Substitutions in a minibinder against an FHA domain-containing protein

The target is an FHA domain-containing protein from a Planctomycetota bacterium.

Target sequence: MSTETWILKDFFVQFGRMPKEEFLEKFDGGFLLVRFRDTPPLVVSLLRDPKFQLLIGSDEDCDLDFIGDPTLDPEHCKLVYHEGFKGWTVEDLDTSFGTHLDGDRLSAARPTLLRNRSVFKPGGGLTELQFYEAESLQARIAQSGVTRSLKRNKAPKDEGE

Starting binder sequence: QKKKTLFERTYGDDMTPEEQRLYDKSIKLYKKSKGKSPEDIKELIKIWDELVKLAKERVAKQQ

Structure prediction before any mutation:
């Protein structure tokens, strides 16, 4: 069992028109929307598994390895699923620049609950991760799919210029 | 050996020789300095910017 990662545009192409019930049957966990420097935004799946965790940091061996962010410690923060309340927490691993959750610096070594659309930023602000419950992400990509479909059908940009 | 890096998951595991060289250089520099030297921080940023530029160009050509 492992997380999967997509470029956001590819995730949208692949799943943006999937019916909601089918999407939620396929993805029964959560997601991170990842923004990191000039790389394309990424979508990372989060599993509802008692053993699930993601190590985030600048070390190549991390589950999410942000080598290009020098403000991250090698092992910076971790995200953990908790079966007891069926939710995810993020925990700063006592790092130099800390981890900020929705603007607040986390206390080191204390897991903090991620709420739908919570944004956490390990380090100095070059790396941003936003937590989505699966239904919330599905709603966002389904709306984008409708918008893009309408643009293509009515007035392709290349032809209008 | 087992887990793909985020770079490989984003841009594939078919890095060009220059991409591989830049990636390896960044790993070595980060491990040597642990990201603390101001000069090394600047160099890491430059390496990563070039690496991402090359990877985006490669992926765009594959479409």
């Amino acid at each position: 069992m492992s997380t999967e990662t997509w470029i956001l545009k590819d995730f949208f192409v692949q799943f943006g028109r999937m019916p909601k019930e089918e999407f939620l049957e396929k993805f029964d966990g959560g997601f991170l929307l990842v923004r990191f420097r000039d790389t394309p935004p990424l979508v990372v799946s989060l599993l509802r598994d008692p053993k699930f965790q993601l190590l985030i940091g600048s070390d190549e061996d991390c589950d999410l390895d942000f080598i290009g962010d020098p403000t991250l410690d090698p092992e910076h923060c971790k995200l953990v699923y908790h079966e007891g309340f069926k939710g995810w927490t993020v925990e700063d691993l006592d790092t130099s620049f800390g981890t900020h959750l929705d603007g607040d610096r986390l206390s080191a070594a204390r897991p903090t609950l991620l709420r739908n659309r919570s944004v956490f930023k390990p380090g100095g602000g070059l790396t941003e991760l936003q937590f989505y419950e699966a239904e919330s992400l599905q709603a966002r990509i389904a709306q984008s799919g409708v918008t893009r479909s309408l643009k293509r059908n009515k007035a392709p940009k290349d032809e209008g210029e | 050996q087992k887990k793909k890096t985020l770079f490989e998951r984003t841009y594939g595991d078919d890095m060009t020789p220059e991409e591989q060289r830049l990636y390896d250089k960044s790993i070595k520099l980060y491990k040597k300095s642990k990201g603390k030297s101001p000069e090394d921080i600047k160099e890491l940023i430059k390496i990563w910017d070039e690496l991402v530029k090359l990877a985006k160009e490669r992926v765009a050509k594959q479409q």

All structures and outcomes here are computed predictions, untested by experiment.

Step 1 makes Leu6His + Val52Gly in the starting binder, which is the running best. Leu6, in helix 1, rests against target Leu42, Asp65 and Phe66, with a backbone hydrogen bond to Asp65. Val52, in helix 3, only grazes target Asp38 and Thr39. Predicted affinity is about unchanged, and the pair is not kept. His6 retains the leucine's contacts, reaches target Phe36 and hydrogen bonds to Thr39, while Gly52 makes no lasting contact. The substitutions may be neutral or may cancel.

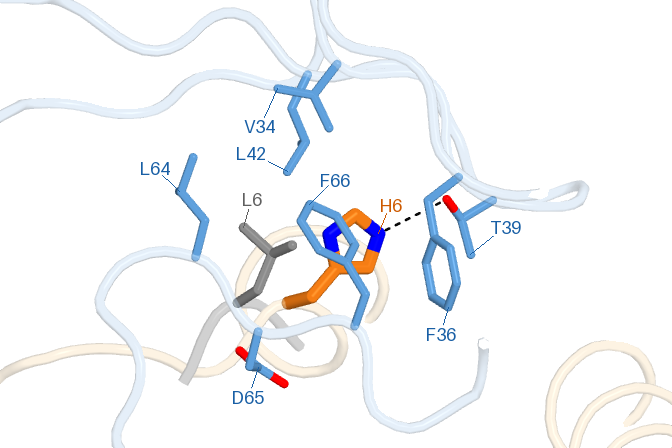
Leu6His near target Phe36, Thr39, Leu42, Asp65 and Phe66, with the old side chain gray, the new one orange and target residues blue. Here and below, any dashes link polar atoms that lie close in one sampled model; the text counts only contacts that most of the models share.

Step 2 is Ile41Arg + Trp48Arg, both in helix 3. Ile41 touches target Pro70, and Trp48 lies against Phe36, Arg37, Ile67 and Gly68. The variant scores far below the running best and has no reliable placement on the target. Two positive charges probably suit this largely nonpolar surface poorly, though their effects cannot be separated.

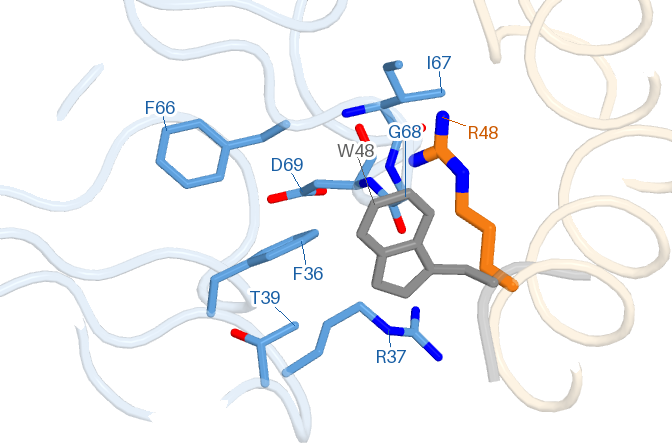
Trp48Arg laid onto the earlier pose, near target Phe36, Arg37, Ile67 and Gly68.

Step 3, Trp48Val, changes only the residue covering target Phe36, Arg37, Ile67 and Gly68. Predicted affinity decreases, and the binding mode becomes uncertain. Valine is also nonpolar, which suggests that this patch needs the breadth of the indole ring.

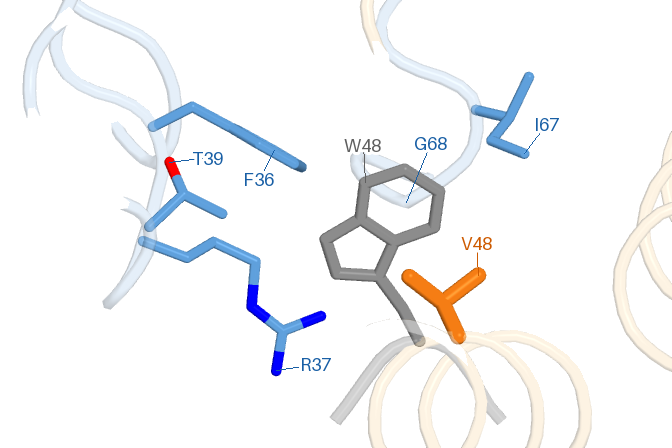
Trp48Val beside target Phe36, Arg37, Ile67 and Gly68.

Step 4 tries Tyr11Asp + Tyr23Arg. Tyr11, in helix 1, sits on target Pro40, and Tyr23, in helix 2, on Ile67. The pair is predicted to weaken binding greatly. No dependable complex emerges, plausibly because charged groups replace rings that cover nonpolar side chains.

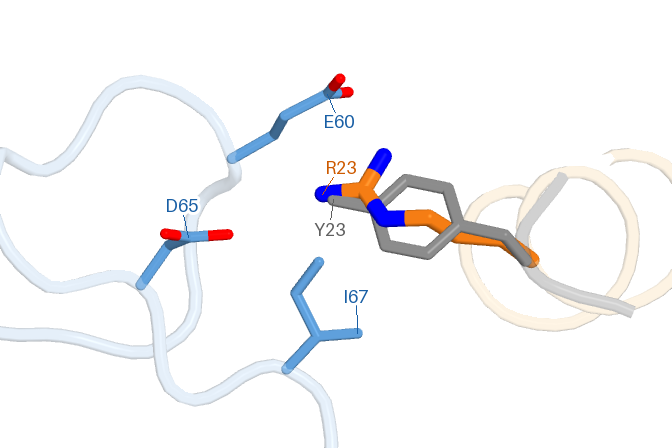
Tyr23Arg laid onto the earlier pose, near target Glu60, Asp65 and Ile67.

Step 5, Tyr11Glu + Tyr23Phe, alters the same partners of target Pro40 and Ile67. Predicted affinity is much lower, with the pose unresolved. Phenylalanine preserves the ring at position 23, so suspicion falls on the acid at 11, but the missing Tyr23 hydroxyl could also matter.

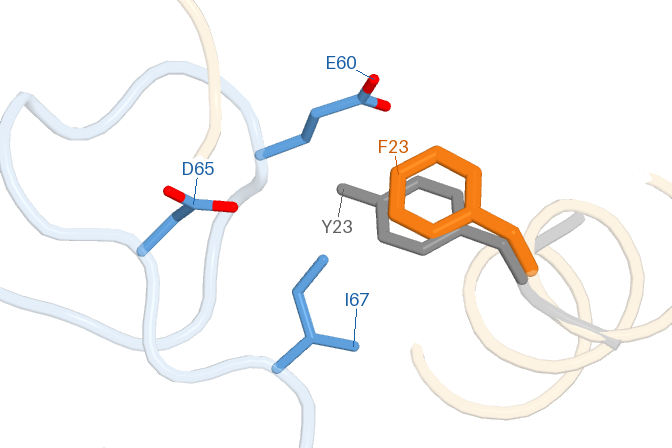
Tyr23Phe laid onto the earlier pose, near target Glu60, Asp65 and Ile67.

In step 6, Asp49Gln replaces the helix 3 residue that forms a salt bridge with target Arg37. This is predicted to destabilize the complex, and the new contacts are uncertain. A neutral amide can hydrogen bond but cannot pair charges with arginine, a likely reason for the loss.

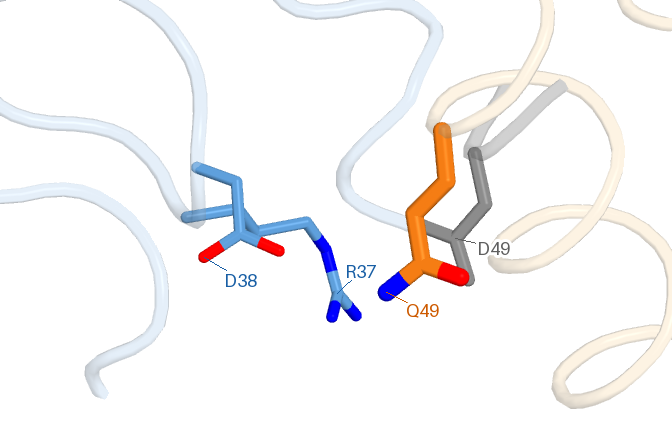
Asp49Gln beside target Arg37 and Asp38.

Step 7, Asp49Asn, swaps that partner of target Arg37 for an amide of nearly the same size. It scores below the running best, again without a trustworthy pose. With length preserved, the negative charge appears to be what counts.

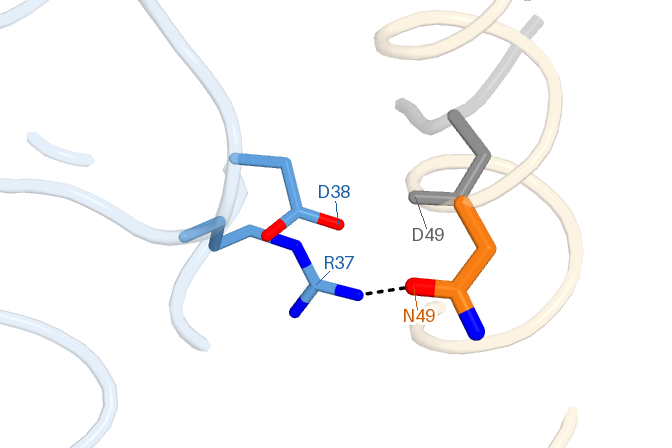
Asp49Asn beside target Arg37 and Asp38.

Step 8 is Ile41Leu, at the contact with target Pro70. Predicted affinity is lower, and the binder cannot be placed with confidence. Only the branching differs, so this site may be sensitive to shape, though no contacts are available to confirm it.

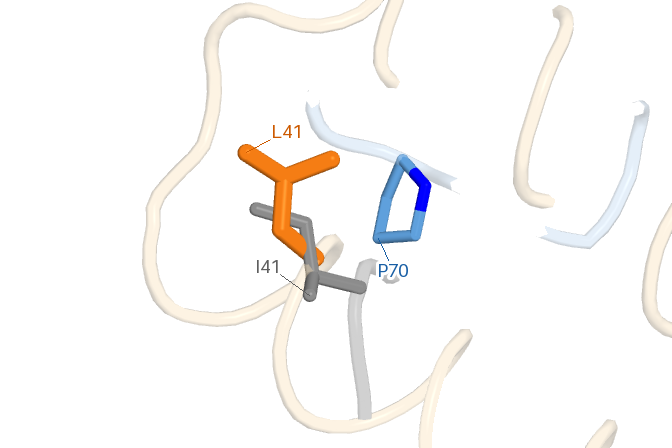
Ile41Leu beside target Pro70.

Step 9, Leu6Ala, shortens the side chain that meets target Leu42, Asp65 and Phe66. The substitution is predicted to weaken binding and leaves the arrangement in doubt. A methyl group is probably too small to fill the leucine's space.

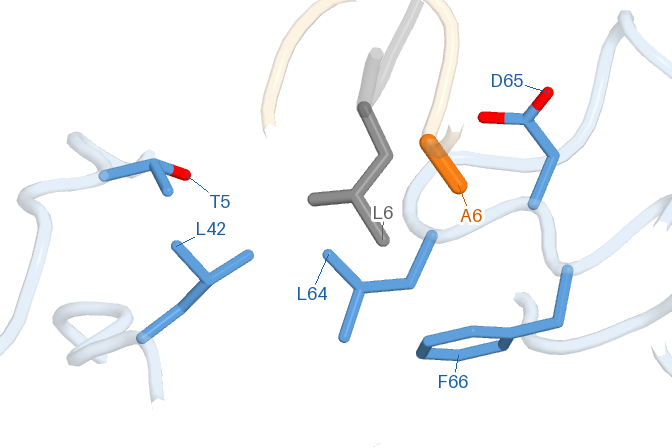
Leu6Ala among target Thr5, Leu42, Leu64, Asp65 and Phe66.

Step 10 makes Lys3Ser in the binder's opening loop, where lysine lies along target Asp63 and forms a salt bridge with it. Predicted affinity decreases, with no clear pose. Serine lacks both the charge and the reach, and either could account for this.

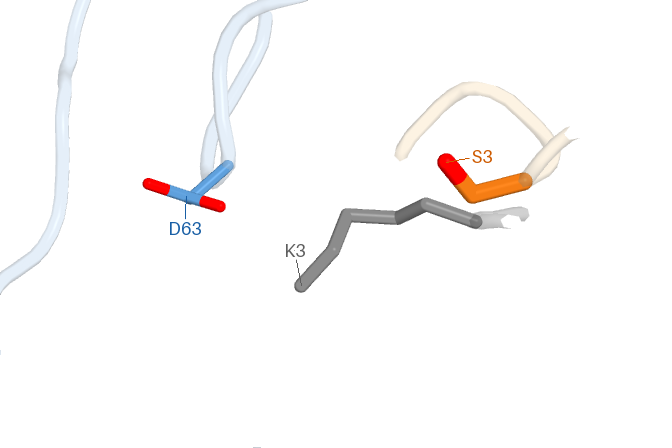
Lys3Ser beside target Asp63.

Step 11, Leu6Ser, returns to the leucine against target Leu42, Asp65 and Phe66. The variant scores below the running best, still the starting design, and its interface is ill defined. Alanine and serine both lose ground while histidine is tolerated alongside Val52Gly, so bulk seems more important here than strict hydrophobicity.

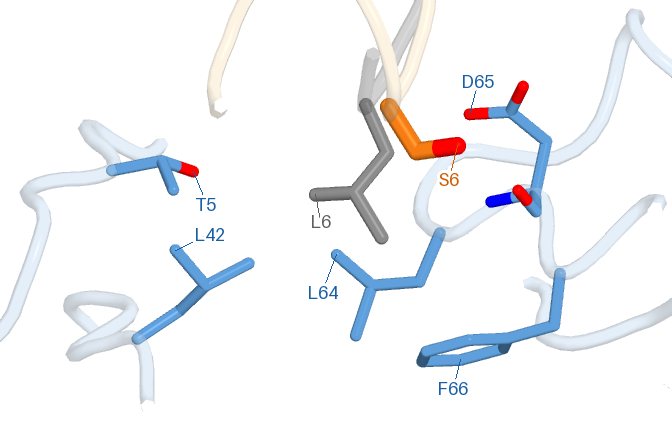
Leu6Ser laid onto the earlier pose, near target Leu42, Leu64, Asp65 and Phe66.

Step 12 is Leu44Met, at a helix 3 position with no consistent target contact. Predicted affinity increases greatly, and this becomes the running best. Met44 reaches target Pro70, and its long, flexible chain probably extends the nonpolar packing there. Binder Thr5 now meets target Asp65. Binder Tyr30 gains contact with target Ile67 but loses Pro74 and its hydrogen bonds to Ser58 and the Leu72 backbone.

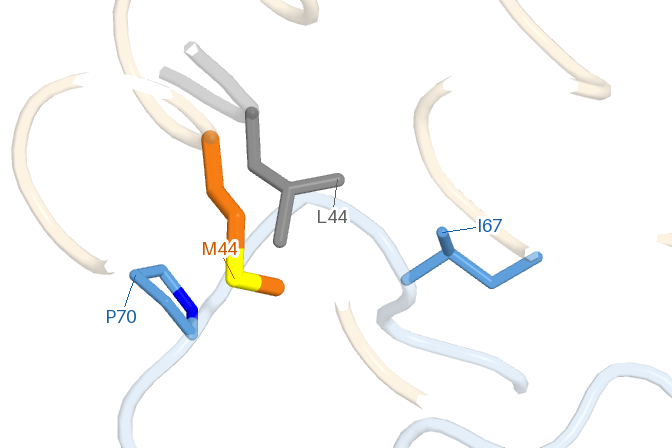
Leu44Met beside target Ile67 and Pro70.

Step 13 tries Gln1His + Ile41Val. Gln1, at the binder's tip, has no regular partner, while Ile41 touches target Pro70. Predicted affinity is lower than with Leu44Met alone. His1 stays free and Val41 still meets Pro70, so the contacts do not explain the loss, although valine may cover the proline less fully.

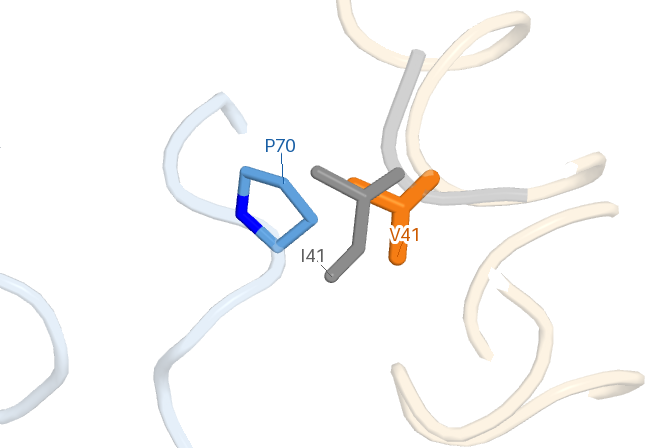
Ile41Val beside target Pro70.

Step 14, Tyr11Leu, replaces a ring that now rests on both target Thr39 and Pro40. It is predicted to destabilize the complex. Leucine keeps both contacts, but binder Lys3 loses its salt bridge, and binder Arg9 its hydrogen bonds to target Thr5 and the Asp63 backbone. Binder Tyr30 recovers its hydrogen bonds, and Thr10 reaches target Leu42. The smaller side chain may seat the binder less favorably overall.

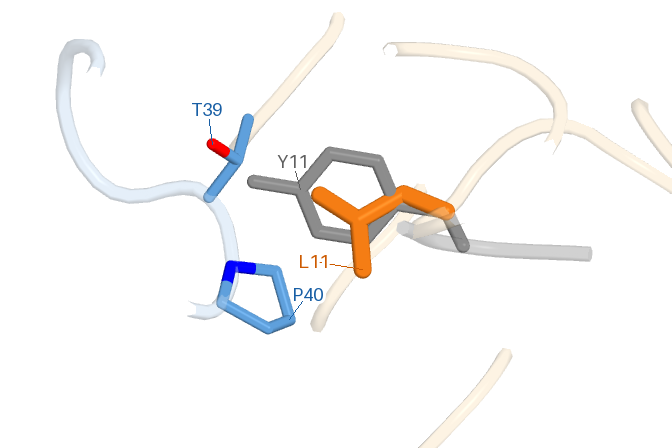
Tyr11Leu near target Thr39 and Pro40, with the old binder laid onto the new pose.

Step 15 combines Ile27Lys + Ile41Met. Ile27, in helix 2, contacts target Glu60 and Ile67, and Ile41 contacts Pro70. The pair scores above the running best, and both are carried forward. Lys27 keeps its neighbors and adds a salt bridge to Glu60, while Met41 spans Pro70 and target Phe97. Binder Thr5 and Tyr23 also engage Glu60, the tyrosine with a hydrogen bond, while Tyr30 and Ile45 lose their packing against target Ile67 and Arg37, respectively. The charge pair, methionine's reach or both could be responsible.

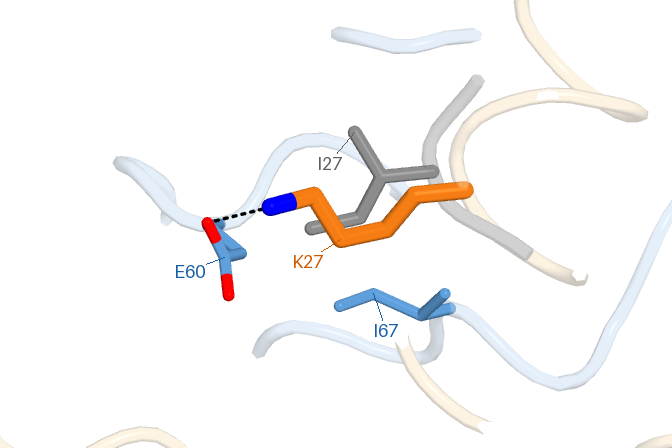
Ile27Lys beside target Glu60 and Ile67.

Step 16 is Asp49Trp. The aspartate pairs with target Arg37 but also lies near the similarly charged Asp38. Predicted affinity decreases sharply, and no convincing pose remains. As with the amides, losing the salt bridge seems to outweigh any relief from repulsion, and the large ring may add crowding.

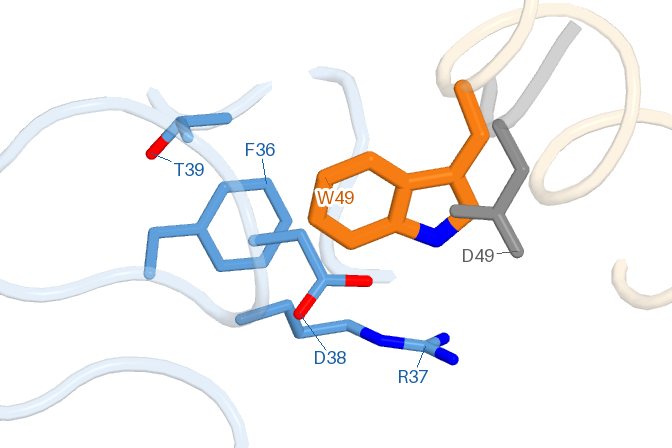
Asp49Trp near target Phe36, Arg37, Asp38 and Thr39.

Step 17, Val52Ile, adds one carbon to a side chain that just brushes target Asp38 and Thr39. It is predicted to strengthen binding and joins the running best. Ile52 settles against Thr39, probably filling a small gap, and binder Ile45 gains a backbone hydrogen bond to target Arg37. Binder Asp49 is no longer close to Asp38, although Lys56 loses its hydrogen bond to that target residue's backbone.

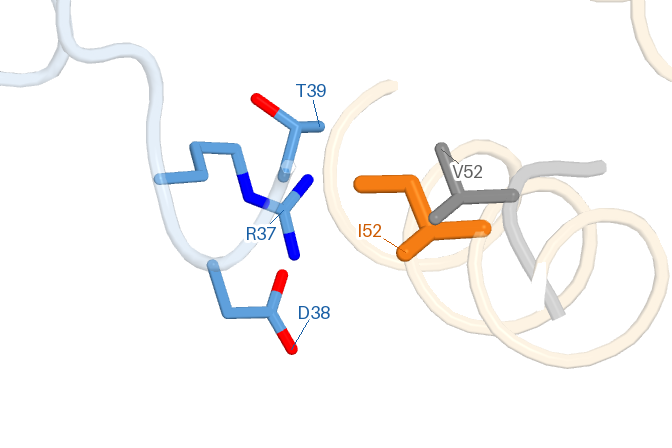
Val52Ile beside target Arg37, Asp38 and Thr39.

In step 18, Tyr11Arg replaces the ring on target Thr39 and Pro40. Predicted affinity is far lower, and the binder's placement is unreliable. Every variant with a charge here, of either sign, fares very poorly, and leucine costs less, suggesting a preference for an uncharged aromatic face.

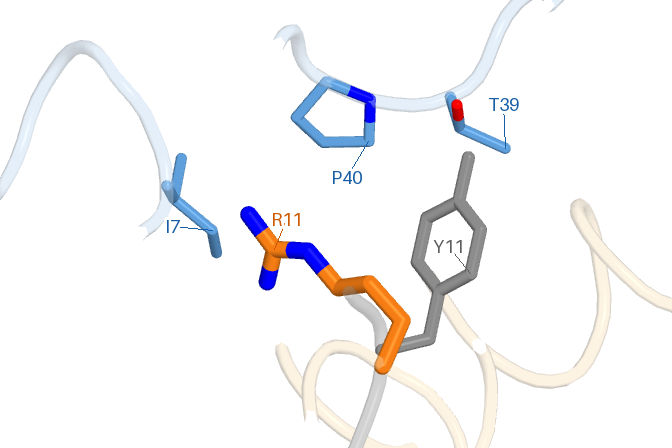
Tyr11Arg near target Ile7, Thr39 and Pro40.

Step 19 makes Ser37Asn + Leu51Val, in a binder loop and helix 3, respectively. Neither original residue holds a contact with the target. The variant scores far below the running best. The new residues also stay off the interface, yet binder Arg9 loses its hold on target Thr5, which binder Leu6 and Thr10 now touch, and Leu6 shifts its packing from target Asp65 to Leu42. The contacts give no direct explanation, but the binder's own fold may be disturbed.

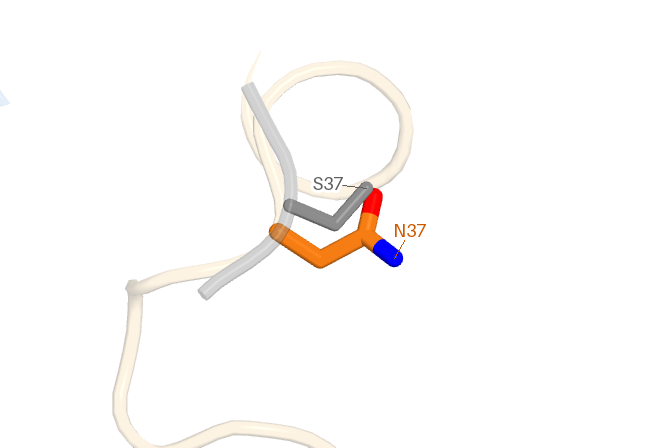
Ser37Asn, with the old binder laid onto the new pose and no target residue near enough to draw.

The best design overall comes from step 17 and carries Ile27Lys + Ile41Met + Leu44Met + Val52Ile. Its predicted affinity is much higher than that of the start, and its interface is modelled with confidence.

Final binder sequence: QKKKTLFERTYGDDMTPEEQRLYDKSKKLYKKSKGKSPEDMKEMIKIWDELIKLAKERVAKQQ

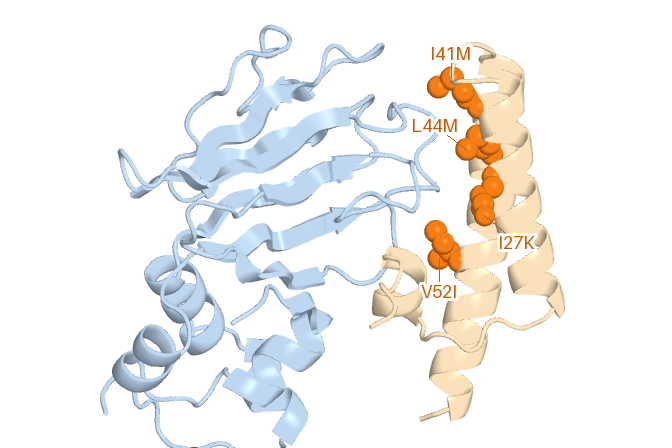
The final complex, with the target pale blue, the binder pale orange and side chains that differ from the start as orange spheres.

The predictions favor a helix 3 with large nonpolar side chains: Trp48 over target Phe36, Ile67 and Gly68, Met44 on Pro70, and Ile52 on Thr39. Binder Met41, on target Pro70 and Phe97, is supported only together with Lys27. Helix 1 does best with a bulky residue at position 6 against target Leu64, Asp65 and Phe66, and tyrosine at 11 over Thr39 and Pro40.

Around this packing, the predictions favor complementary charges: binder Asp49 for target Arg37, Lys3 near Asp63, and probably Lys27 for Glu60. The final model also links binder Arg9 to target Asp65, Tyr23 to Glu60 and Tyr30 to Ser58, though no step isolates their worth. The predictions disfavor small residues at binder positions 6 and 48, charges on the nonpolar contacts, loss of the acid at 49 and leucine at 41, and they give no reason to assume that positions off the interface are free to change.